# Fitting an antibody to Mini-ribonuclease 3

A surface that mixes charged and nonpolar side chains poses a chemical problem: a binder must exclude water from the oily parts while finding partners for any polar groups it buries. The site considered here, on Mini-ribonuclease 3 from Bacillota, is such a surface, and the binder is an antibody Fv. All structures and binding effects below, however reasonable, are computed rather than measured.

Target sequence: MHAKGKLDKRKVLLMDPIVLAFIGDAVYSLFVREKFALSSDFKSGKLSEMSASVVSAKAQARFVDEHPEIFTEEEGDVFRRARNAKKPSRAKHSTVSEYNKSTGFEAVLGYLYLTGDEERLDELLALADE

Starting design: VH: QVQLQESGPGLVKPSETLSLTCTVSGFSVSLHNLHWVRQAPGKGLEWLGVIYGRRRTYYNTPFTSRLTISVDTSKNQFSLKLSSVTAADTAVYYCARRAPLGGFHWGQGTLVTVSS VL: EIVLTQSPDFQSVTPKEKVTITCRASQSVSFNLHWYQQKPDQSPKLLIKHALLLQSGIPSRFSGSGSGTDFTLTINSLEAEDAATYYCQQSDERPPTFGQGTKLEIK

The two are predicted to dock like this:
């Protein structure tokens, strides 16, 4: 995972939480795809299929529910803003609650990525991979 | 590396409380979760419950009235208490942690015999 | 609760044979199915995780396949040390559940 130059935390906290989640979705997907690609000889189609099962809103929501103490105060604020933000009504394969929680989780990842907190980002990604 | 070690009395009398400890290293008990699973001699594996963080527990339905799983963060230990035991509770008890991408990594297990 | 049914319950096998063990779930578990080997007086040992991924340190003669409801553990060219009981386990829903086990013995 690459830091993209350290952005000021206050500037990132003022970003639209849905945009933070947009970034975090890509960060998590990259992490999961890299993990599968490096641990197997499967072709990209199979890797994509396996990755989709891990990055799903259901899987992310379960992770959040199972780790009630995982977020710092700042991360918790980001999570709640994104979870509670108005979203398109396009959740296809998850409940609204699951979709909202996954958006919250992804926003935290996006926040950590944009602020360059690689150590903390890697810690959360490793726990979610469990 | 992650290591899990069960400990506790190997013999428990009927109607008493079975009490076990899982000592862990290589991860923080406050951030991770721990599962308890048992296996009666010659039988299959039976999931008992899990604790997430410090207080969130889920118990398998047959055990909801008798099982308590807890954590001691100062000792990096998880505990299991099973009350009102009978001979049917004789088993090897395992603590276990989820592996990356799923599955369990298991402790060595400890045999608990419930007998007069 | 998701029921996992393994087949066969028991199989007596000759070294160097190809062995397959199946696990069927009562509903889809996606790829959230794992395989363990357990020898007498030992804890279960993770062989295959996430249906398809060989755990580090496990011989390449072991492989997993399937997704959804139907899964297979394959041992290509069985060795004597592979005599053990094998379990599947799902992690898609709480409670996690295990198959009833498949015992392999050497003829």
């Amino acid at each position: 995972m690459h830091a993209k130059g350290k952005l000021d935390k206050r500037k990132v906290l003022l970003m639209d939480p849905i945009v933070l989640a947009f970034i975090g979705d890509a960060v998590y997907s990259l992490f999961v795809r890299e993990k599968f690609a490096l641990s197997s000889d499967f072709k990209s189609g199979k890797l994509s299929e396996m990755s989709a099962s891990v990055v799903s809103a259901k899987a992310q929501a379960r992770f959040v529910d199972e780790h009630p103490e995982i977020f710092t105060e700042e991360e918790g604020d980001v999570f709640r803003r994104a979870r509670n933000a108005k979203k398109p009504s396009r959740a296809k394969h998850s409940t609204v609650s699951e979709y909202n929680k996954s958006t919250g989780f992804e926003a935290v990842l996006g926040y950590l990525y944009l602020t360059g907190d690689e150590e903390r980002l890697d810690e959360l990604l490793a726990l979610a991979d469990e | 590396q992650v290591q899990l070690q069960e400990s506790g009395p190997g013999l428990v009398k009927p109607s008493e409380t079975l009490s076990l400890t899982c000592t862990v290293s290589g991860f923080s008990v406050s951030l991770h979760n721990l599962h308890w699973v048992r296996q009666a001699p010659g039988k299959g594996l039976e999931w008992l419950g899990v604790i997430y963080g410090r207080r969130r527990t889920y118990y398998n339905t047959p055990f909801t009235s008798r099982l308590t799983i807890s954590v001691d963060t100062s000792k990096n230990q998880f505990s299991l208490k099973l009350s009102s035991v009978t001979a049917a509770d004789t088993a090897v008890y395992y603590c276990a942690r989820r592996a990356p991408l799923g599955g369990f990594h298991w402790g060595q297990g400890t045999l608990v015999t419930v007998s007069s | 609760e998701i029921v996992l049914t393994q087949s066969p319950d028991f199989q007596s096998v000759t070294p160097k044979e190809k062995v397959t063990i199946t696990c069927r779930a009562s509903q889809s578990v996606s790829f959230n199915l794992h395989w363990y080997q357990q020898k007498p007086d030992q804890s279960p040992k993770l062989l295959i995780k996430h249906a398809l991924l060989l755990q580090s340190g496990i011989p390449s003669r072991f492989s997993g396949s399937g997704s959804g409801t139907d899964f297979t553990l394959t041992i290509n060219s069985l060795e004597a040390e592979d005599a053990a009981t094998y379990y599947c386990q799902q992690s898609d829903e709480r409670p996690p559940t295990f198959g009833q086990g498949t015992k392999l013995e050497i003829k």

Numbering is sequential along each chain and follows no antibody convention. Binder residues are marked heavy or light, and each mutant is made from the running best and compared with it.

## The heavy loops and the acidic surface

The first mutant combines heavy G53V and heavy P100S. The glycine, in CDR-H2, only grazes target E69, as the proline, in CDR-H3, does target D129 and E130. This mutant is predicted to bind more strongly than the starting design and becomes the running best.

The valine packs against target I70 and L127, and the serine hydrogen-bonds to target D129. Heavy R54 also settles against target I70, though near the like charge of target R120. Nonpolar burial and the new hydrogen bond may both help, but their contributions cannot be separated.

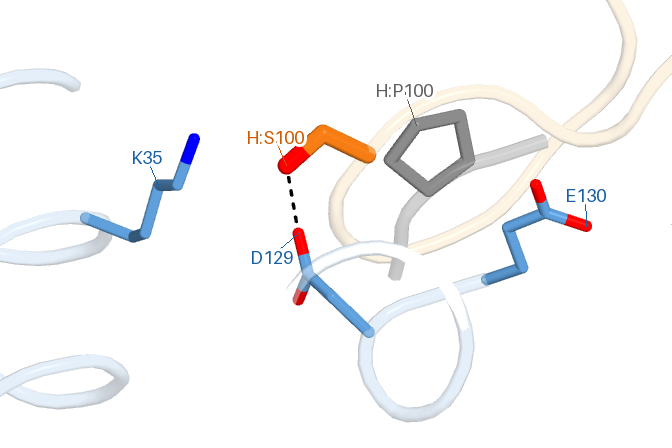
Heavy P100S beside target K35, D129 and E130, with the old side chain gray, the new one orange and target residues blue. These views use one predicted model apiece and draw its polar contacts as dashes; the description keeps to bonds found in a majority of the models.

The next mutant pairs heavy Y52N with light S91V. The tyrosine lies against target E66 and H67, while the serine just reaches target R62. With these replacements, predicted affinity falls sharply, and both are discarded.

The mutant cannot be placed reliably on the target, so its contacts are unknown. Losing the broad aromatic ring is a plausible cause, although the branched valine could also interfere.

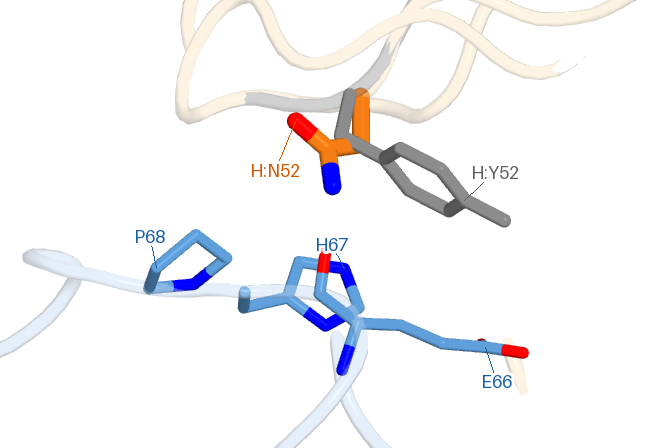
Heavy Y52N, laid onto the earlier design's pose, with target E66, H67 and P68.

Heavy R97E reverses the charge of a CDR-H3 residue in marginal contact with target E130. The replacement is predicted to make binding worse, so the arginine stays.

The glutamate finds no lasting partner on the target, although heavy N33 gains a hydrogen bond to target E130. An added negative charge is probably unwelcome near this acidic surface, since charges interact even without touching.

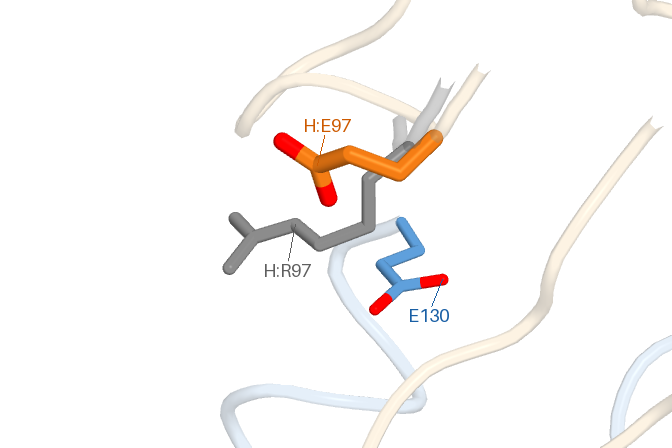
Heavy R97E and target E130.

Heavy N33S shortens a CDR-H1 side chain that packs against target H67 and hydrogen-bonds to it. This mutant is expected to bind more weakly than the running best and is set aside.

The serine bonds to target E130 instead. One hydrogen bond replaces another, but the packing is lost, which suggests that asparagine's reach toward the histidine matters.

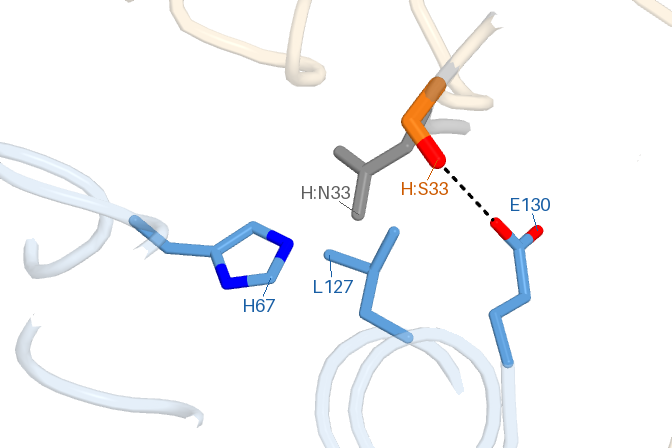
Heavy N33S among target H67, L127 and E130.

## The nonpolar patch and its rim

Heavy L101G, light F31Y and light L52Y come together. Heavy L101 rests on target F36 and shares a backbone hydrogen bond with target D129. Light F31 covers target E49 and M50, and light L52 touches target F42, K46 and M50. With all three introduced, computed affinity falls, and none is kept.

The glycine retains the backbone bond but loses target F36. Light Y31 adds a hydrogen bond to target E49, while light Y52 bonds to target K46 and leaves M50. The salt bridge from light R94 to target E66 also disappears. The new polar contacts apparently fail to repay these losses.

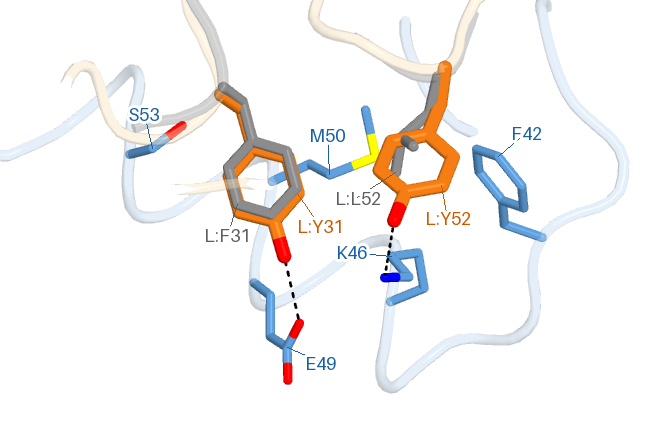
Light F31Y and L52Y with target F42, K46, E49, M50 and S53.

## Around the target's C-terminus

Heavy S100K replaces the serine that hydrogen-bonds to target D129. It makes the modelled binding worse, and the serine is retained.

A lysine might seem a natural partner for aspartate, but this one lies close to target K35. Repulsion and the lost hydrogen bond probably both count against it.

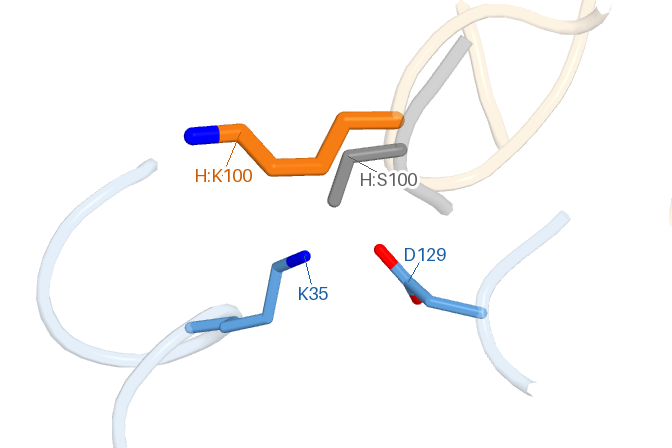
Heavy S100K with target K35 and D129.

Heavy R98H changes an arginine that lies against target E130 and hydrogen-bonds to its backbone. This mutant is predicted to bind more strongly than the running best and takes its place.

The histidine keeps the packing without the hydrogen bond, so the contacts do not explain the gain.

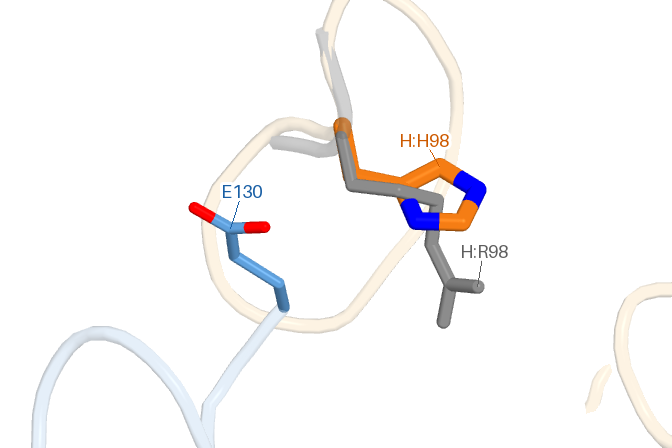
Heavy R98H beside target E130.

Heavy Y52R is combined with heavy R97H. The tyrosine packs against target E66 and H67, whereas heavy R97 now has no persistent target contact. With this pair introduced, predicted affinity drops steeply, and neither is carried forward.

Heavy R52 touches target E66 and bonds to its backbone but loses target H67, and heavy H97 remains unengaged. New contacts from heavy N33 and R54, to target E130 and E69 respectively, do not compensate. Both mutants lacking the tyrosine fare very poorly, which points to its ring, though neither isolates that replacement.

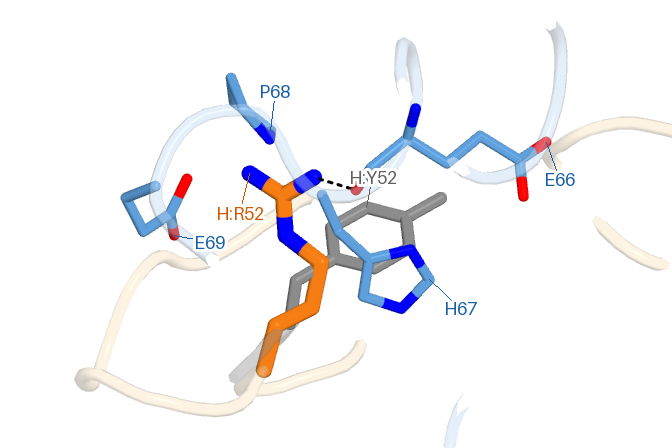
Heavy Y52R with target E66, H67, P68 and E69.

## The CDR1 loops of both chains

Light S30E lengthens a residue that brushes target S53. This mutant is expected to bind about as strongly as the running best, which stays unchanged.

The glutamate packs against target S53, and heavy R54 against target E69. The new carboxylate forms no salt bridge, so the extra contact may be worth little.

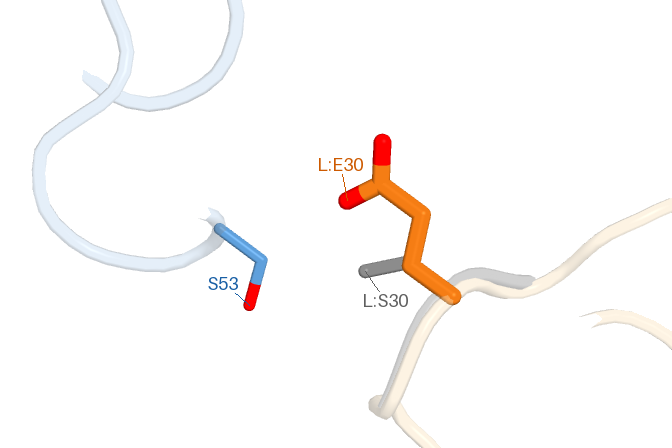
Light S30E beside target S53.

Heavy L31R accompanies light N32F. The leucine skims target E123, L127 and E130, and the asparagine has no stable target contact. With both introduced, computed affinity rises, giving a new running best.

The arginine remains as peripheral as the leucine, but the phenylalanine packs against target S53 and V54. Light H50 gains a hydrogen bond to target S53, while heavy H32 and R54 pack against target E130 and E69 respectively. Filling unused space with a ring is an attractive explanation, although the arginine's attraction to nearby acids may contribute.

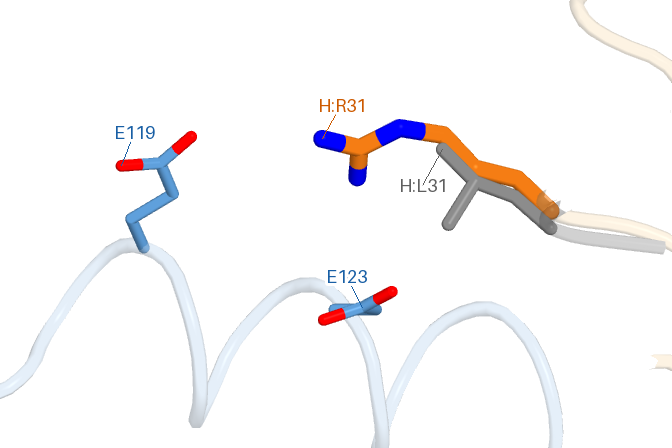
Heavy L31R with target E119 and E123.

## The contacts of CDR-H3 and CDR-H2

Heavy S100K returns in this new background, where the serine still bonds to target D129. The replacement is predicted to make binding worse and is dropped.

The lysine again approaches target K35, and heavy L101 loses one backbone hydrogen bond to target D129. Although light D92 gains a salt bridge to target K58, the same local mismatch seems to dominate.

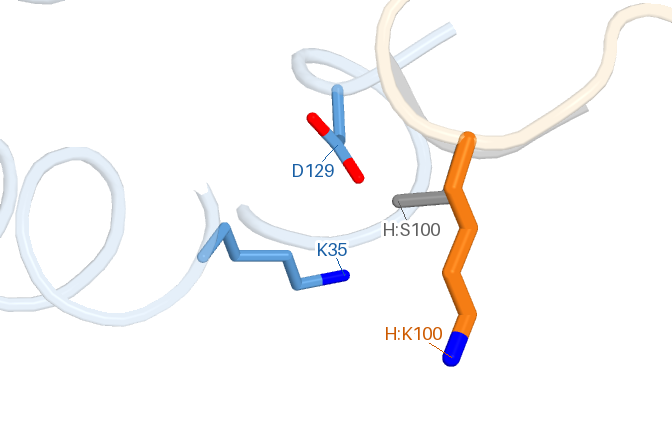
Heavy S100K in this background, with target K35 and D129.

Another mutant carries heavy R56Y, S100G and L101T. The arginine touches target P68 and forms a salt bridge with target E69. The serine bonds to target D129, as does the backbone of the leucine, whose side chain meets target K35 and F36. This mutant is predicted to bind more weakly than the running best and is not kept.

The tyrosine packs against target P68 and E69, trading the salt bridge for a hydrogen bond. The glycine scarcely reaches target D129. The threonine adds a bond to that aspartate and keeps target F36, but loses K35. Heavy H32 and R54 also lose packing. Smaller CDR-H3 side chains may loosen the fit, though no single replacement can be blamed.

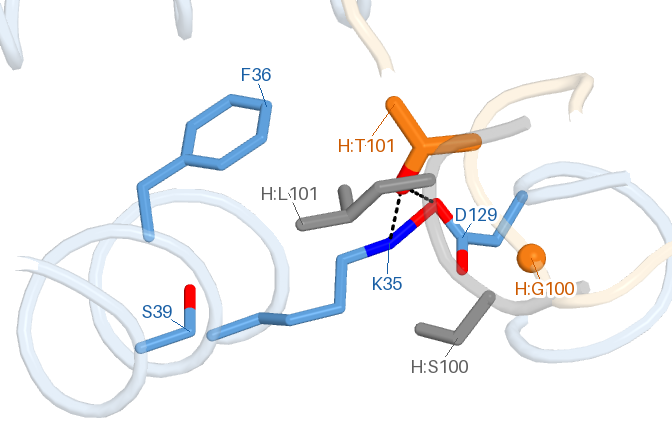
Heavy L101T and S100G with target K35, F36, S39 and D129.

Heavy R31K, R54K and R56N replace three arginines. Heavy R31 grazes target E123, L127 and E130. Heavy R54 lies on target E69 and I70, close to target R120, and heavy R56 touches target P68 and pairs with E69. With these introduced, modelled affinity rises, and all three join the running best.

Heavy K31 stays peripheral. Heavy K54 keeps the packing without the close approach to target R120. Heavy N56 retains target P68 and exchanges the salt bridge for a hydrogen bond to the backbone of target E66. Light D92 also gains a salt bridge to target K58. Reduced repulsion and the new bonds may share the credit.

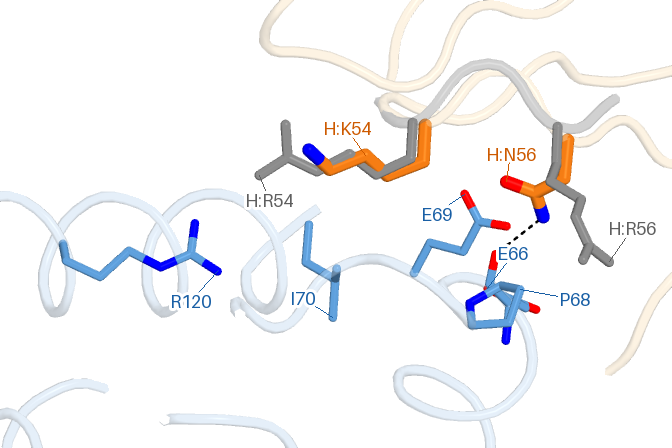
Heavy R54K and R56N with target E66, P68, E69, I70 and R120.

## Across the heavy and light footprints

Heavy H98K is paired with light F32H. The original histidine rests against target E130, and the phenylalanine against target S53 and V54. The pair makes little difference to predicted binding, so the running best stands.

Both new residues preserve that packing. Light H32 and H50 gain bonds to the backbones of target S53 and M50 respectively. However, light D92 loses its salt bridges to target K58 and R62, and heavy H32 its packing against target E130. These changes may roughly cancel.

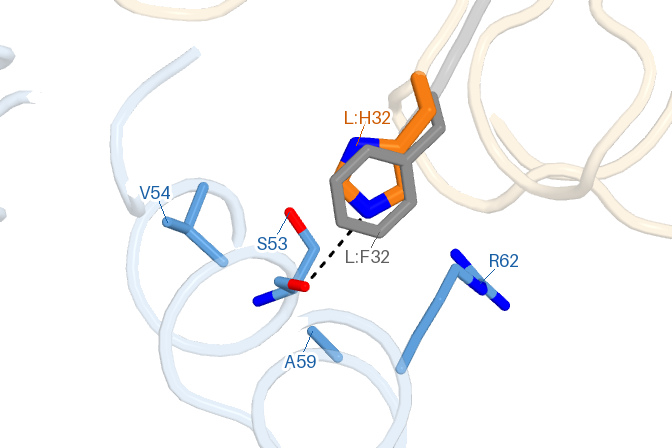
Light F32H with target S53, V54, A59 and R62.

Heavy K54R comes with light L53I. The lysine contacts target E69 and I70, and the leucine target F36, F42 and M50. This mutant is expected to bind about as strongly as the running best and is not adopted.

Those contacts all survive. The arginine adds a bond to the backbone of target E69, and the isoleucine reaches target S39. Together, these conservative replacements seem to do much the same work as the originals.

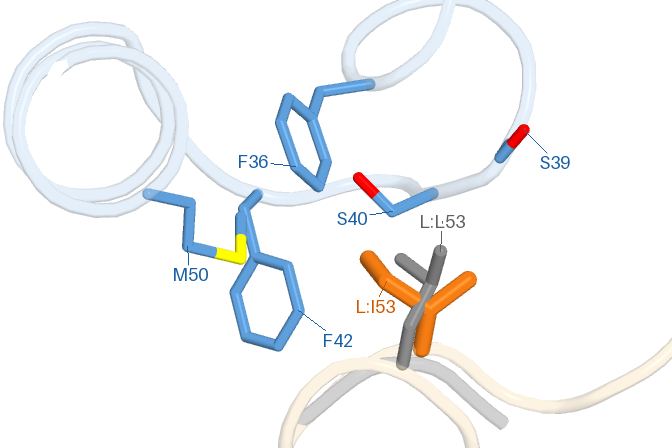
Light L53I with target F36, S39, S40, F42 and M50.

## The interface as a whole

The best design carries heavy L31K, G53V, R54K, R56N, R98H and P100S, together with light N32F. It is predicted to bind far more strongly than the starting design, and its interface is modelled with confidence.

Final design: VH: QVQLQESGPGLVKPSETLSLTCTVSGFSVSKHNLHWVRQAPGKGLEWLGVIYVKRNTYYNTPFTSRLTISVDTSKNQFSLKLSSVTAADTAVYYCARHASLGGFHWGQGTLVTVSS VL: EIVLTQSPDFQSVTPKEKVTITCRASQSVSFFLHWYQQKPDQSPKLLIKHALLLQSGIPSRFSGSGSGTDFTLTINSLEAEDAATYYCQQSDERPPTFGQGTKLEIK

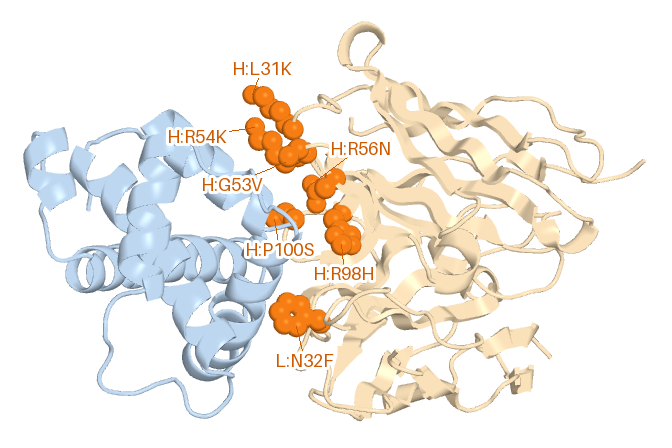
The whole final complex, with the target pale blue, the binder pale orange and side chains that differ from the start as orange spheres.

The predictions favor nonpolar cover for target F36, F42 and M50, supplied by heavy L101 and light F31, L52 and L53, along with a ring at light 32 against target S53 and V54. Light D92 and R94 provide complementary charges, the first for target K58 and R62 and the second for target E66.

On the acidic side, they favor mostly neutral, well-placed side chains: tyrosine at heavy 52 and asparagine at heavy 33 around target H67, histidine at heavy 98 against target E130, and a small hydroxyl side chain at heavy 100 for target D129. Valine at heavy 53, lysine at heavy 54 and asparagine at heavy 56 are favored as parts of combinations.

They disfavor glutamate at heavy 97, lysine at heavy 100 beside target K35, and combinations that remove heavy Y52 or shrink heavy L101. On this surface, an added hydrogen bond is not by itself a reason to expect stronger binding.